A minibinder for the RNA polymerase omega subunit of Saccharophagus degradans

The starting design was a 67-residue minibinder that laid its second and third helices against the target, the omega subunit of DNA-directed RNA polymerase from Saccharophagus degradans. All structures and binding effects described here were computed, and none was tested by experiment.

Target sequence: MARITVEDCLDYVDNRFELVIVGSKRARQIATQGKEPLVAPENDKPTVIALREIELGLIDDAFLAATDAEPVEHFAEPSEENADNLYPEA

Starting design: PNLSPAERAAAVSRILRRQRRRLRANGISRRDSDVIVDNTSRVARLFSIAELRELVTRVVTTFAAEQ

Modelled complex:
């Protein structure tokens, strides 16, 4: 199941060169930007997860752009620092 | 020319090492560069050496333009 065929992914990208670019961008989102996978990780590396997402038709340039516009999740919001005293200072 | 399997593996390895260096030289982080190279390596066997060189150049150019 870890094998990815270029032909299956080519149904969803313009060509095999674009496949690699889209895959690299998505893998970066998962691996280094803390974005959630769209499929179950199953102990796969982020690059394999990205290819699986592409094979299922879940990823395109619009998705990548919208996801890149989102804040980085793992350090974007310290929970305690965002409390602006909504509670009384007792 | 027709490369032996060992010669092909060495050529692919050189192309990927150069890809990583070019990404880093363009300001892409070590983590991002490793992820990008790993993605390229997973599909490298499906490309000729000439195609792989073209692919790597396109990838580096794309990510460099983001900087």
């Amino acid at each position: 199941m870890a094998r990815i065929t270029v032909e299956d992914c080519l149904d969803y990208v313009d060509n095999r060169f674009e496949l690699v670019i889209v895959g690299s961008k998505r893998a970066r989102q998962i691996a280094t930007q803390g974005k959630e996978p769209l499929v179950a990780p199953e102990n796969d590396k982020p690059t394999v997860i990205a290819l699986r997402e592409i094979e299922l038709g879940l990823i395109d340039d619009a998705f990548l752009a919208a996801t890149d516009a989102e804040p980085v999740e793992h350090f974007a919001e310290p929970s305690e620092e965002n409390a602006d005293n909504l509670y009384p200072e007792a | 020319p027709n490369l032996s399997p060992a010669e092909r593996a060495a050529a692919v390895s050189r192309i990927l090492r150069r890809q990583r260096r070019r990404l880093r030289a363009n300001g892409i982080s070590r983590r991002d560069s490793d992820v990008i190279v790993d993605n390229t390596s997973r599909v490298a066997r499906l490309f000729s050496i000439a195609e792989l060189r073209e692919l790597v150049t396109r990838v580096v150019t794309t990510f460099a333009a983001e900087q």

Helix 2 ran from target Ala31 and Thr32 toward Val6, placing binder Asn39 among target Val20, Gly23, Ser24 and Thr47. The following loop and helix 3 covered target Phe17 and Ile21, while binder Glu51 and Glu66 formed salt bridges with target Arg16 and Arg28, respectively.

1. The first variant combined N39K, T40I and F63Q. Binder Asn39 had hydrogen-bonded to target Ser24 and the Val20 backbone, Thr40 had grazed target Val20, and Phe63 had covered target Ser24, Lys25 and Arg28. Computed binding fell far below that of the start. No reliable pose emerged, possibly because the site around position 39 could not accommodate a charge.

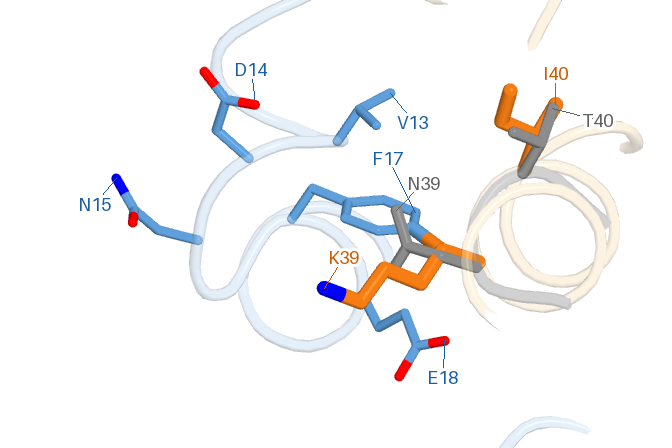
N39K and T40I with target Asn15, Phe17 and Glu18, the old binder overlaid on the new pose, with old side chains gray, new ones orange and target residues blue. These views use one predicted model apiece and draw its polar contacts as dashes; a bond that most other predictions lack is treated as absent in the text.

2. V35E, R42Y, F47Y and E66W came next. Binder Val35 had touched target Ala27 and Ala31, and Arg42 target Thr47 and Val48; binder Phe47 had met target Arg16, Phe17 and Val20, and Glu66 target Arg28. The predicted loss was large. The binder could not be placed with confidence, so no contacts explain it, though a carboxylate would suit two alanines poorly.

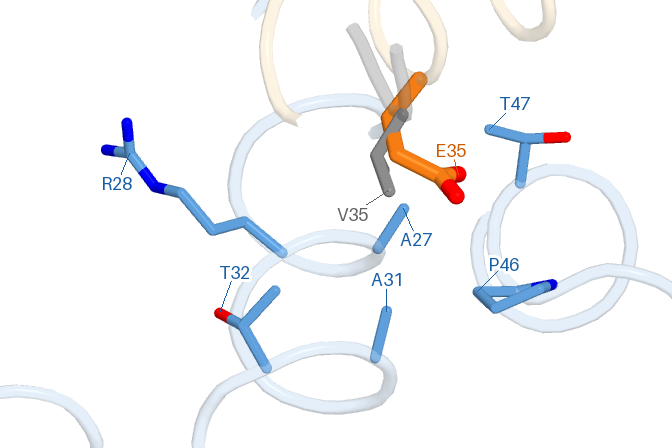
V35E with target Ala27, Arg28, Ala31 and Thr47.

3. V35D and F47Y altered the valine beside the target's two alanines and the loop ring over target Phe17. Computed binding stayed about level with the start. Binder Asp35 touched target Thr47, and Tyr47 hydrogen-bonded to the target Arg16 backbone. New contacts near target Val6 may have offset those lost around target Ala31.

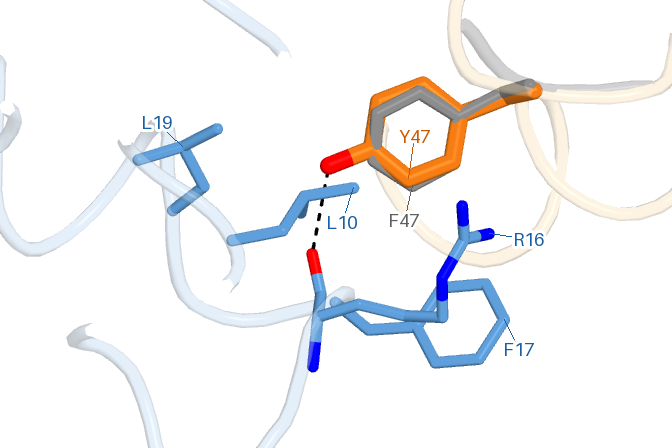
F47Y with target Leu10, Arg16, Phe17 and Leu19, the old binder overlaid on the new pose.

4. R31Q, T40V and V59I were made together. Binder Arg31 had hydrogen-bonded to the target Ala31 backbone, while the other two residues had only brushed the surface around target Val20. By the model, this variant was less likely to bind. Binder Ile59 reached target Val20, but Gln31 lost the hydrogen bond and helix 2 gave up contacts with target Ala31 and Ser24, which perhaps mattered more.

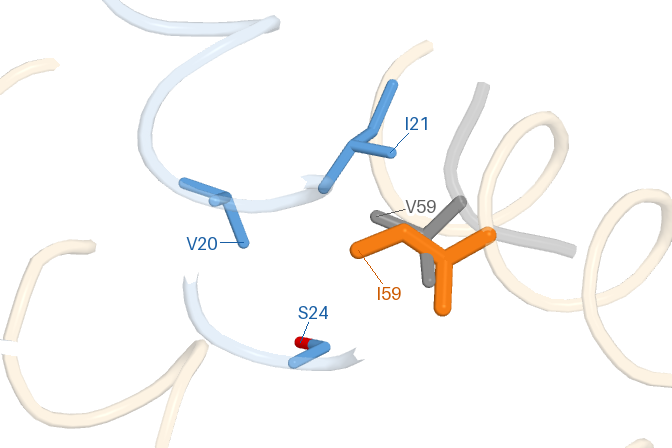
V59I with target Val20, Ile21 and Ser24.

5. I36Q replaced an isoleucine resting on target Ser24, and E66D shortened the partner of target Arg28. Computed binding went down sharply. Binder Asp66 kept the salt bridge and Gln36 hydrogen-bonded to target Ser24, but binder Asn39 lost its packing against target Gly23 and Ser24. The added hydrogen bonds apparently did not repay a poorer fit.

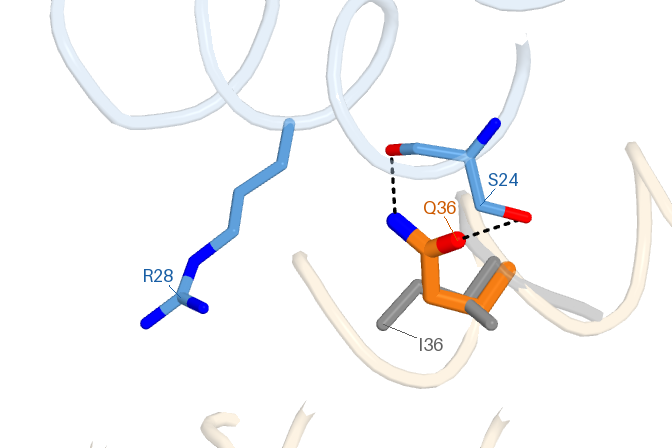
I36Q with target Ser24 and Arg28, the old binder overlaid on the new pose.

6. I36S and N39K changed two neighbors of target Ser24, and E51W replaced the glutamate paired with target Arg16. The model found binding far less likely and gave no dependable pose. Lysine at position 39 again fell under suspicion, although it was never tried alone.

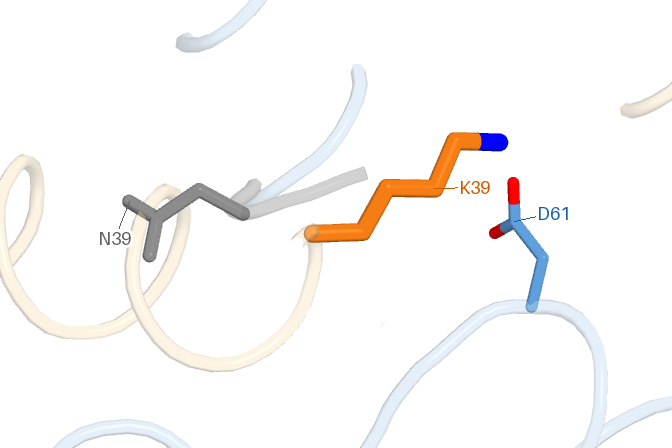
N39K with target Asp61, the old binder overlaid on the new pose.

7. F47D removed the ring lying on target Arg16, Phe17 and Val20, and T62M lengthened a residue touching target Ile21. There was little predicted change, and the start remained the best design so far. Binder Asp47 found no lasting partner, but Met62 spanned target Phe17 and Ile21, possibly compensating.

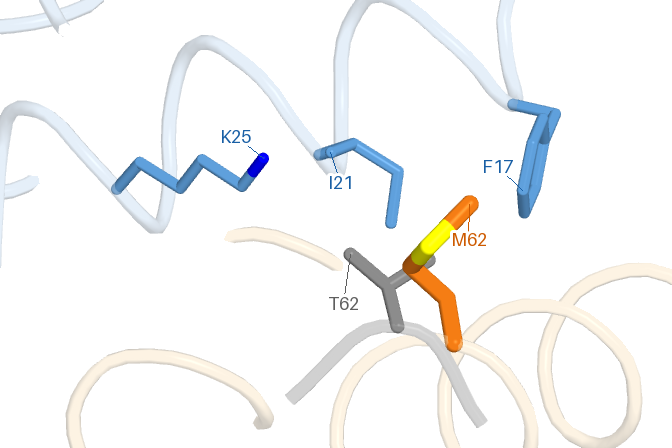
T62M with target Phe17, Ile21 and Lys25.

8. V35I, N39M and L46I all lay on helix 2. The old residues had faced, in order, target Ala27 and Ala31, the site around target Gly23, and target Val6. Computed binding went up, making this the best design so far. Binder Met39 gave up the asparagine's hydrogen bonds and lay against target Val20, Gly23, Ser24, Thr47 and Leu51, while binder Ile46 added target Leu10 and Arg16. Glycine leaves a hollow on a helix, which a flexible nonpolar chain plausibly filled, though no single mutation could be credited.

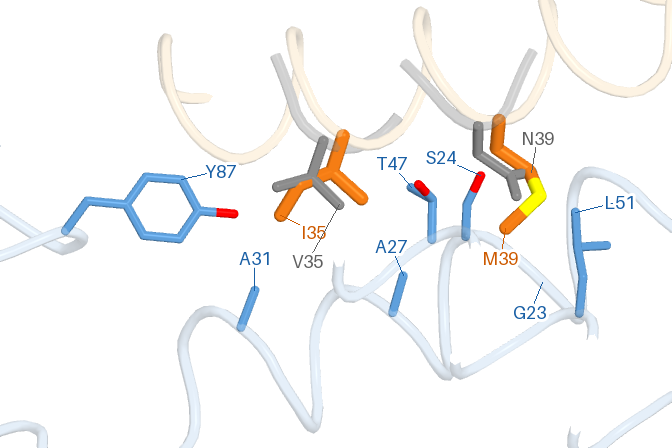
N39M and V35I with target Gly23, Ser24, Ala27, Thr47 and Leu51.

9. On that background, R18L changed a helix 1 residue with no lasting target contact, and L55A trimmed a leucine touching target Phe17 and Val20. The result was a predicted gain, and both mutations were carried forward. Binder Ala55 still met target Phe17, while target Val20 gained contact with binder Phe47 and lost it with Met39. The smaller residue may have let the loop settle, but an indirect effect of R18L was also possible.

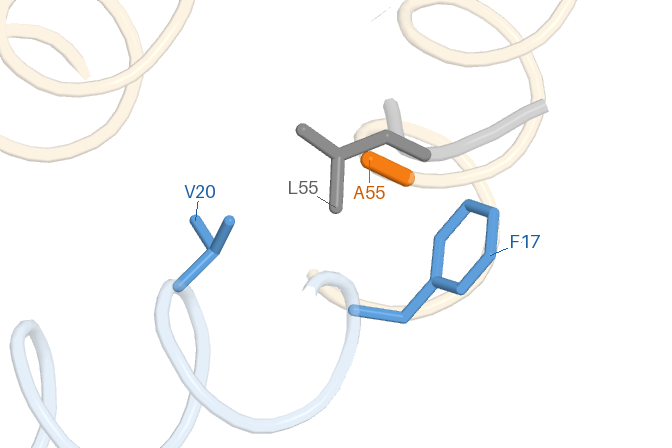
L55A with target Phe17 and Val20.

10. The next variant carried I35V, R42W, E51L and F63H. The old side chains had met, in order, target Ala27 and Ala31; Thr47, Val48 and Leu51; Arg16 and Phe17; and Ser24, Lys25 and Arg28. By the model, it was about as likely to bind as variant 9, which was retained. Binder His63 hydrogen-bonded to target Ser24 and Arg28, perhaps helping to balance the salt bridges lost at binder positions 51 and 66.

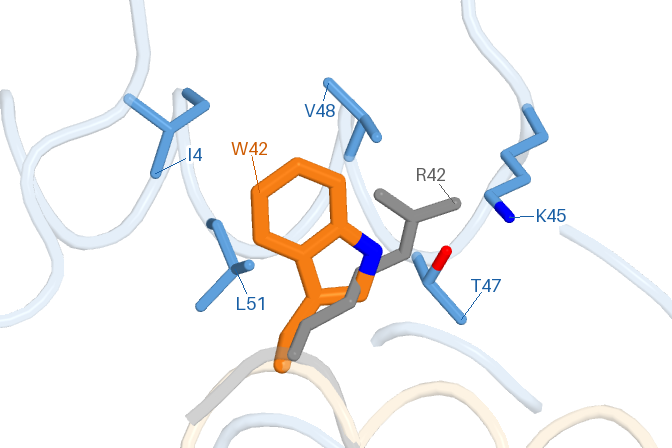
R42W with target Ile4, Lys45, Val48 and Leu51.

11. I35V and A55L restored the starting residues beside target Ala27 and Phe17, together with D38E and R45S. Binder Asp38 had hydrogen-bonded to target Thr47, and binder Arg45 had paired with target Glu7. Computed binding hardly moved, and nothing was kept. Binder Glu38 reached target Lys45 as binder Ser45 left the interface, so one salt bridge may have stood in for another.

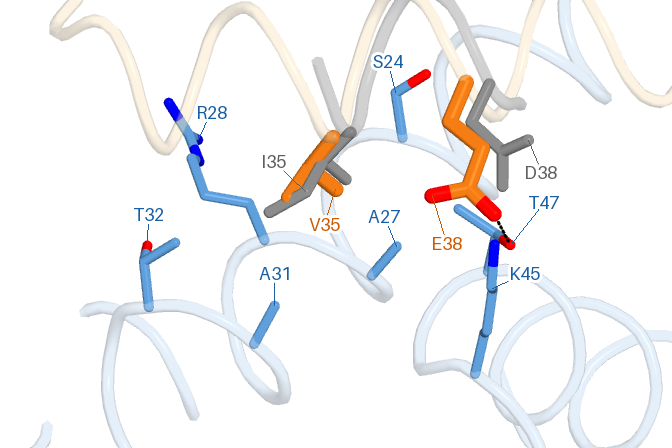
I35V and D38E with target Ala27, Ala31, Lys45 and Thr47.

12. R42E reversed a positive charge lying close to target Lys45, while R45S again removed the partner of target Glu7. Neither a clear gain nor a loss was predicted, leaving variant 9 in place. Binder Glu42 formed salt bridges with target Arg3 and Lys45, a benefit that the missing bridge to target Glu7 may have canceled.

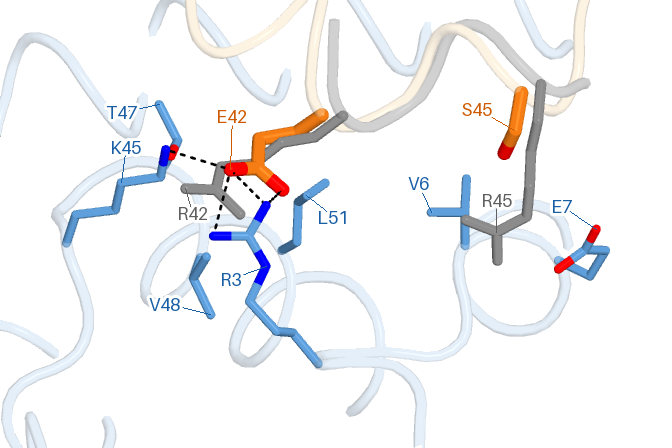
R42E and R45S with target Arg3, Glu7 and Lys45.

13. M39E accompanied the reversions I35V, I46L and A55L. Binder Met39 had sat among target Gly23, Ser24, Thr47 and Leu51, and the others had touched target Ala27, Leu10 and Phe17, respectively. A large predicted loss followed. Binder Glu39 kept the methionine's neighbors, probably at the cost of stripping water from its charge, and binder Val43 lost target Val6, Leu19 and Val20.

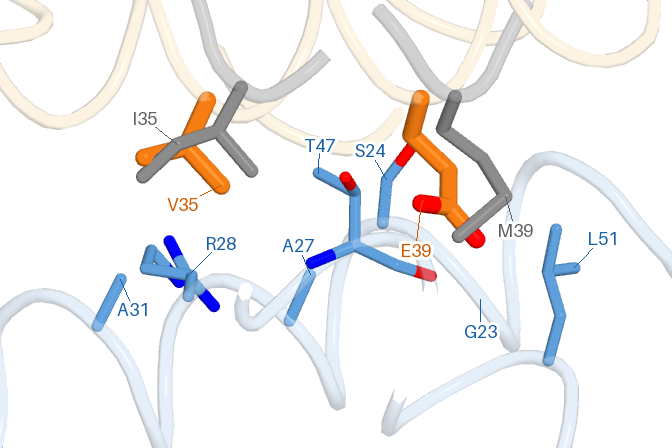
M39E and I35V with target Gly23, Ser24, Ala27, Thr47 and Leu51.

14. M39Q and F47D replaced the methionine over target Gly23 and the ring over target Phe17. Computed binding dropped steeply, with no trustworthy pose. Because F47D had been tolerated in variant 7, the polar glutamine was a plausible cause, although that earlier design also carried T62M.

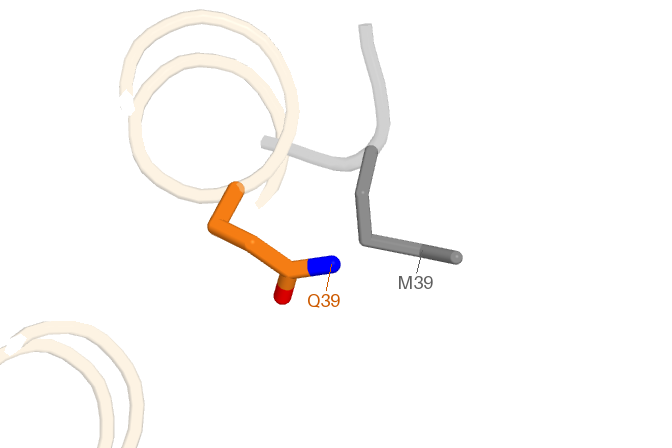
M39Q, with the old binder overlaid on the new pose.

15. S13R, Q19L and T61A changed residues without persistent target contacts, and R42E replaced the arginine that hydrogen-bonded to target Thr47 near Lys45. This variant was slightly more likely to bind, by the model, and became the best design so far. Binder Glu42 paired with target Lys45, and, unlike in variant 12, binder Arg45 still held target Glu7. Turning repulsion into attraction probably helped, though the other mutations may have contributed.

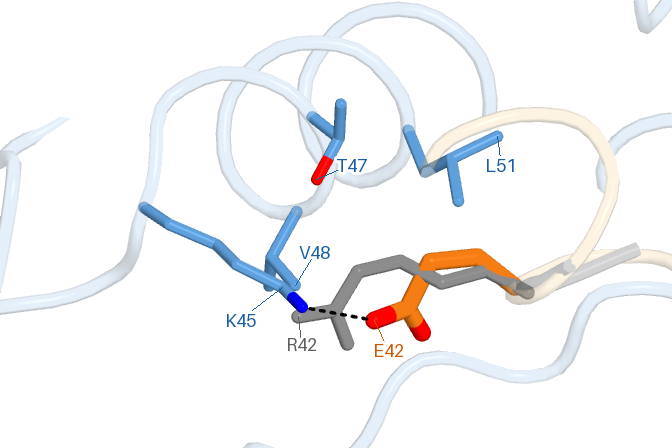
R42E with target Lys45, Thr47, Val48 and Leu51.

16. I35V, M39L and I46V exchanged nonpolar residues facing target Ala27, Gly23 and Val6, respectively. Computed binding was essentially unchanged from variant 15, which was kept. Binder Leu39 held the methionine's contacts and added target Val20, and Val46 matched the isoleucine's, suggesting that these sites accepted several aliphatic shapes.

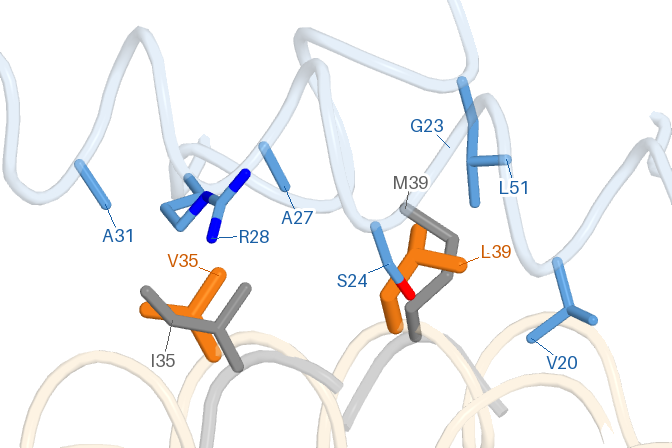
M39L and I35V with target Val20, Gly23, Ala27, Ala31 and Leu51.

17. I35K, M39L, F47E and E54D were combined. Binder Ile35 had touched target Ala27, Arg28 and Ala31, Met39 had covered target Gly23, and binder Phe47 and Glu54 had both met target Phe17. The predicted loss was severe, and the pose was uncertain. Since leucine at 39 had just been tolerated, the new charges at binder positions 35 and 47 were likelier causes.

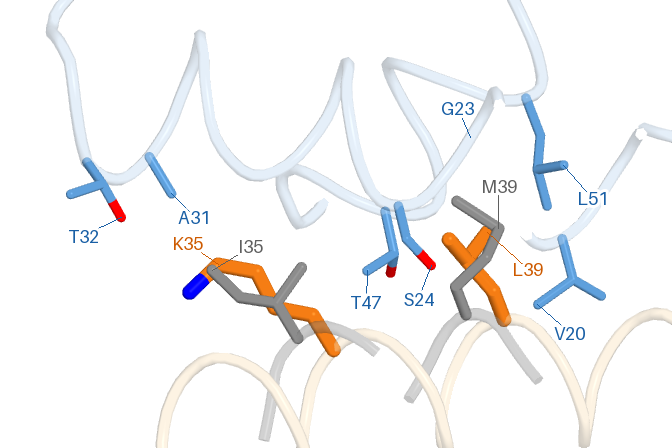
M39L and I35K with target Gly23, Ala31, Thr32 and Thr47.

18. M39L and I46V, facing target Gly23 and Val6, were joined by E42R and A55L, which replaced the partner of target Lys45 and a neighbor of target Phe17. Computed binding went down. Binder Leu55 reached target Val20, but Arg42 again set a positive charge beside target Lys45. That repulsion was a reasonable suspect, since the other mutations had appeared in the neutral variants 11 and 16.

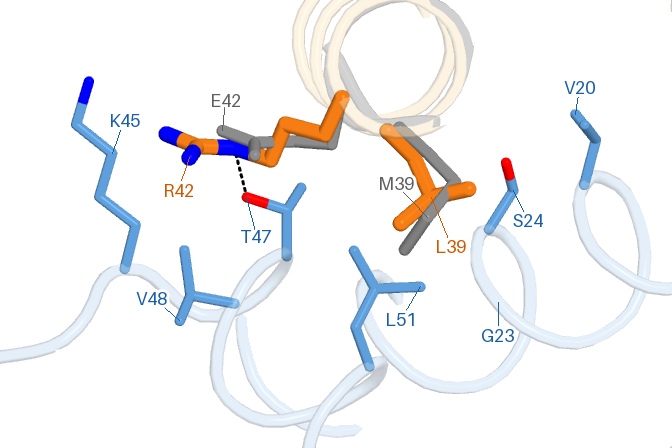
M39L and E42R with target Val20, Gly23, Lys45, Thr47 and Leu51.

The best design overall was variant 15, carrying S13R, R18L, Q19L, V35I, N39M, R42E, L46I, L55A and T61A. By the model it was far more likely to bind than the start, and its interface was predicted with confidence.

Final design: PNLSPAERAAAVRRILRLLRRRLRANGISRRDSDIIVDMTSEVARIFSIAELREAVTRVVATFAAEQ

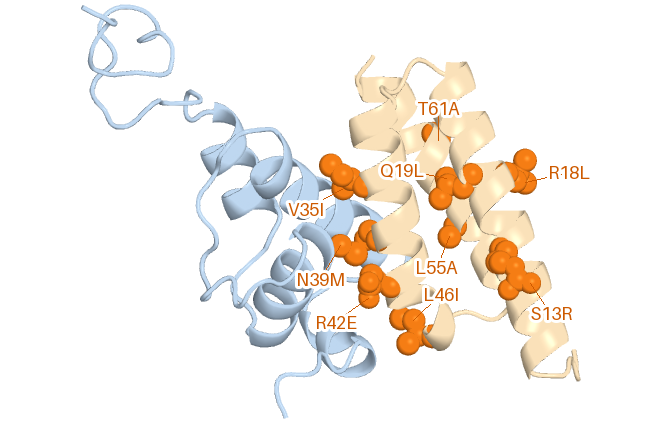
The final complex, with the target pale blue, the binder pale orange and side chains that differ from the start as orange spheres.

The predictions favored a nonpolar stripe along binder helix 2: methionine or leucine at 39 over target Gly23 and Leu51, and isoleucine or valine both at 35, against target Ala27 and Ala31, and at 46, against target Val6 and Leu10. Binder Val43 lay within this stripe. Alongside it, binder Phe47 and Ala55 covered target Phe17, although neither was indispensable, and binder Phe63 rested against target Ser24, Lys25 and Arg28.

Around this core, the predictions favored complementary charges: acidic binder residues at 38 and 42 for target Lys45, at 32 and 66 for target Arg28 and at 51 for target Arg16, with binder Arg45 for target Glu7. The clearest thing to avoid was lysine, glutamate or glutamine at binder position 39, each of which came with large predicted losses, though always among other mutations. Long charged side chains at 35, polar ones at 36 and a positive charge beside target Lys45 were more tentatively disfavored.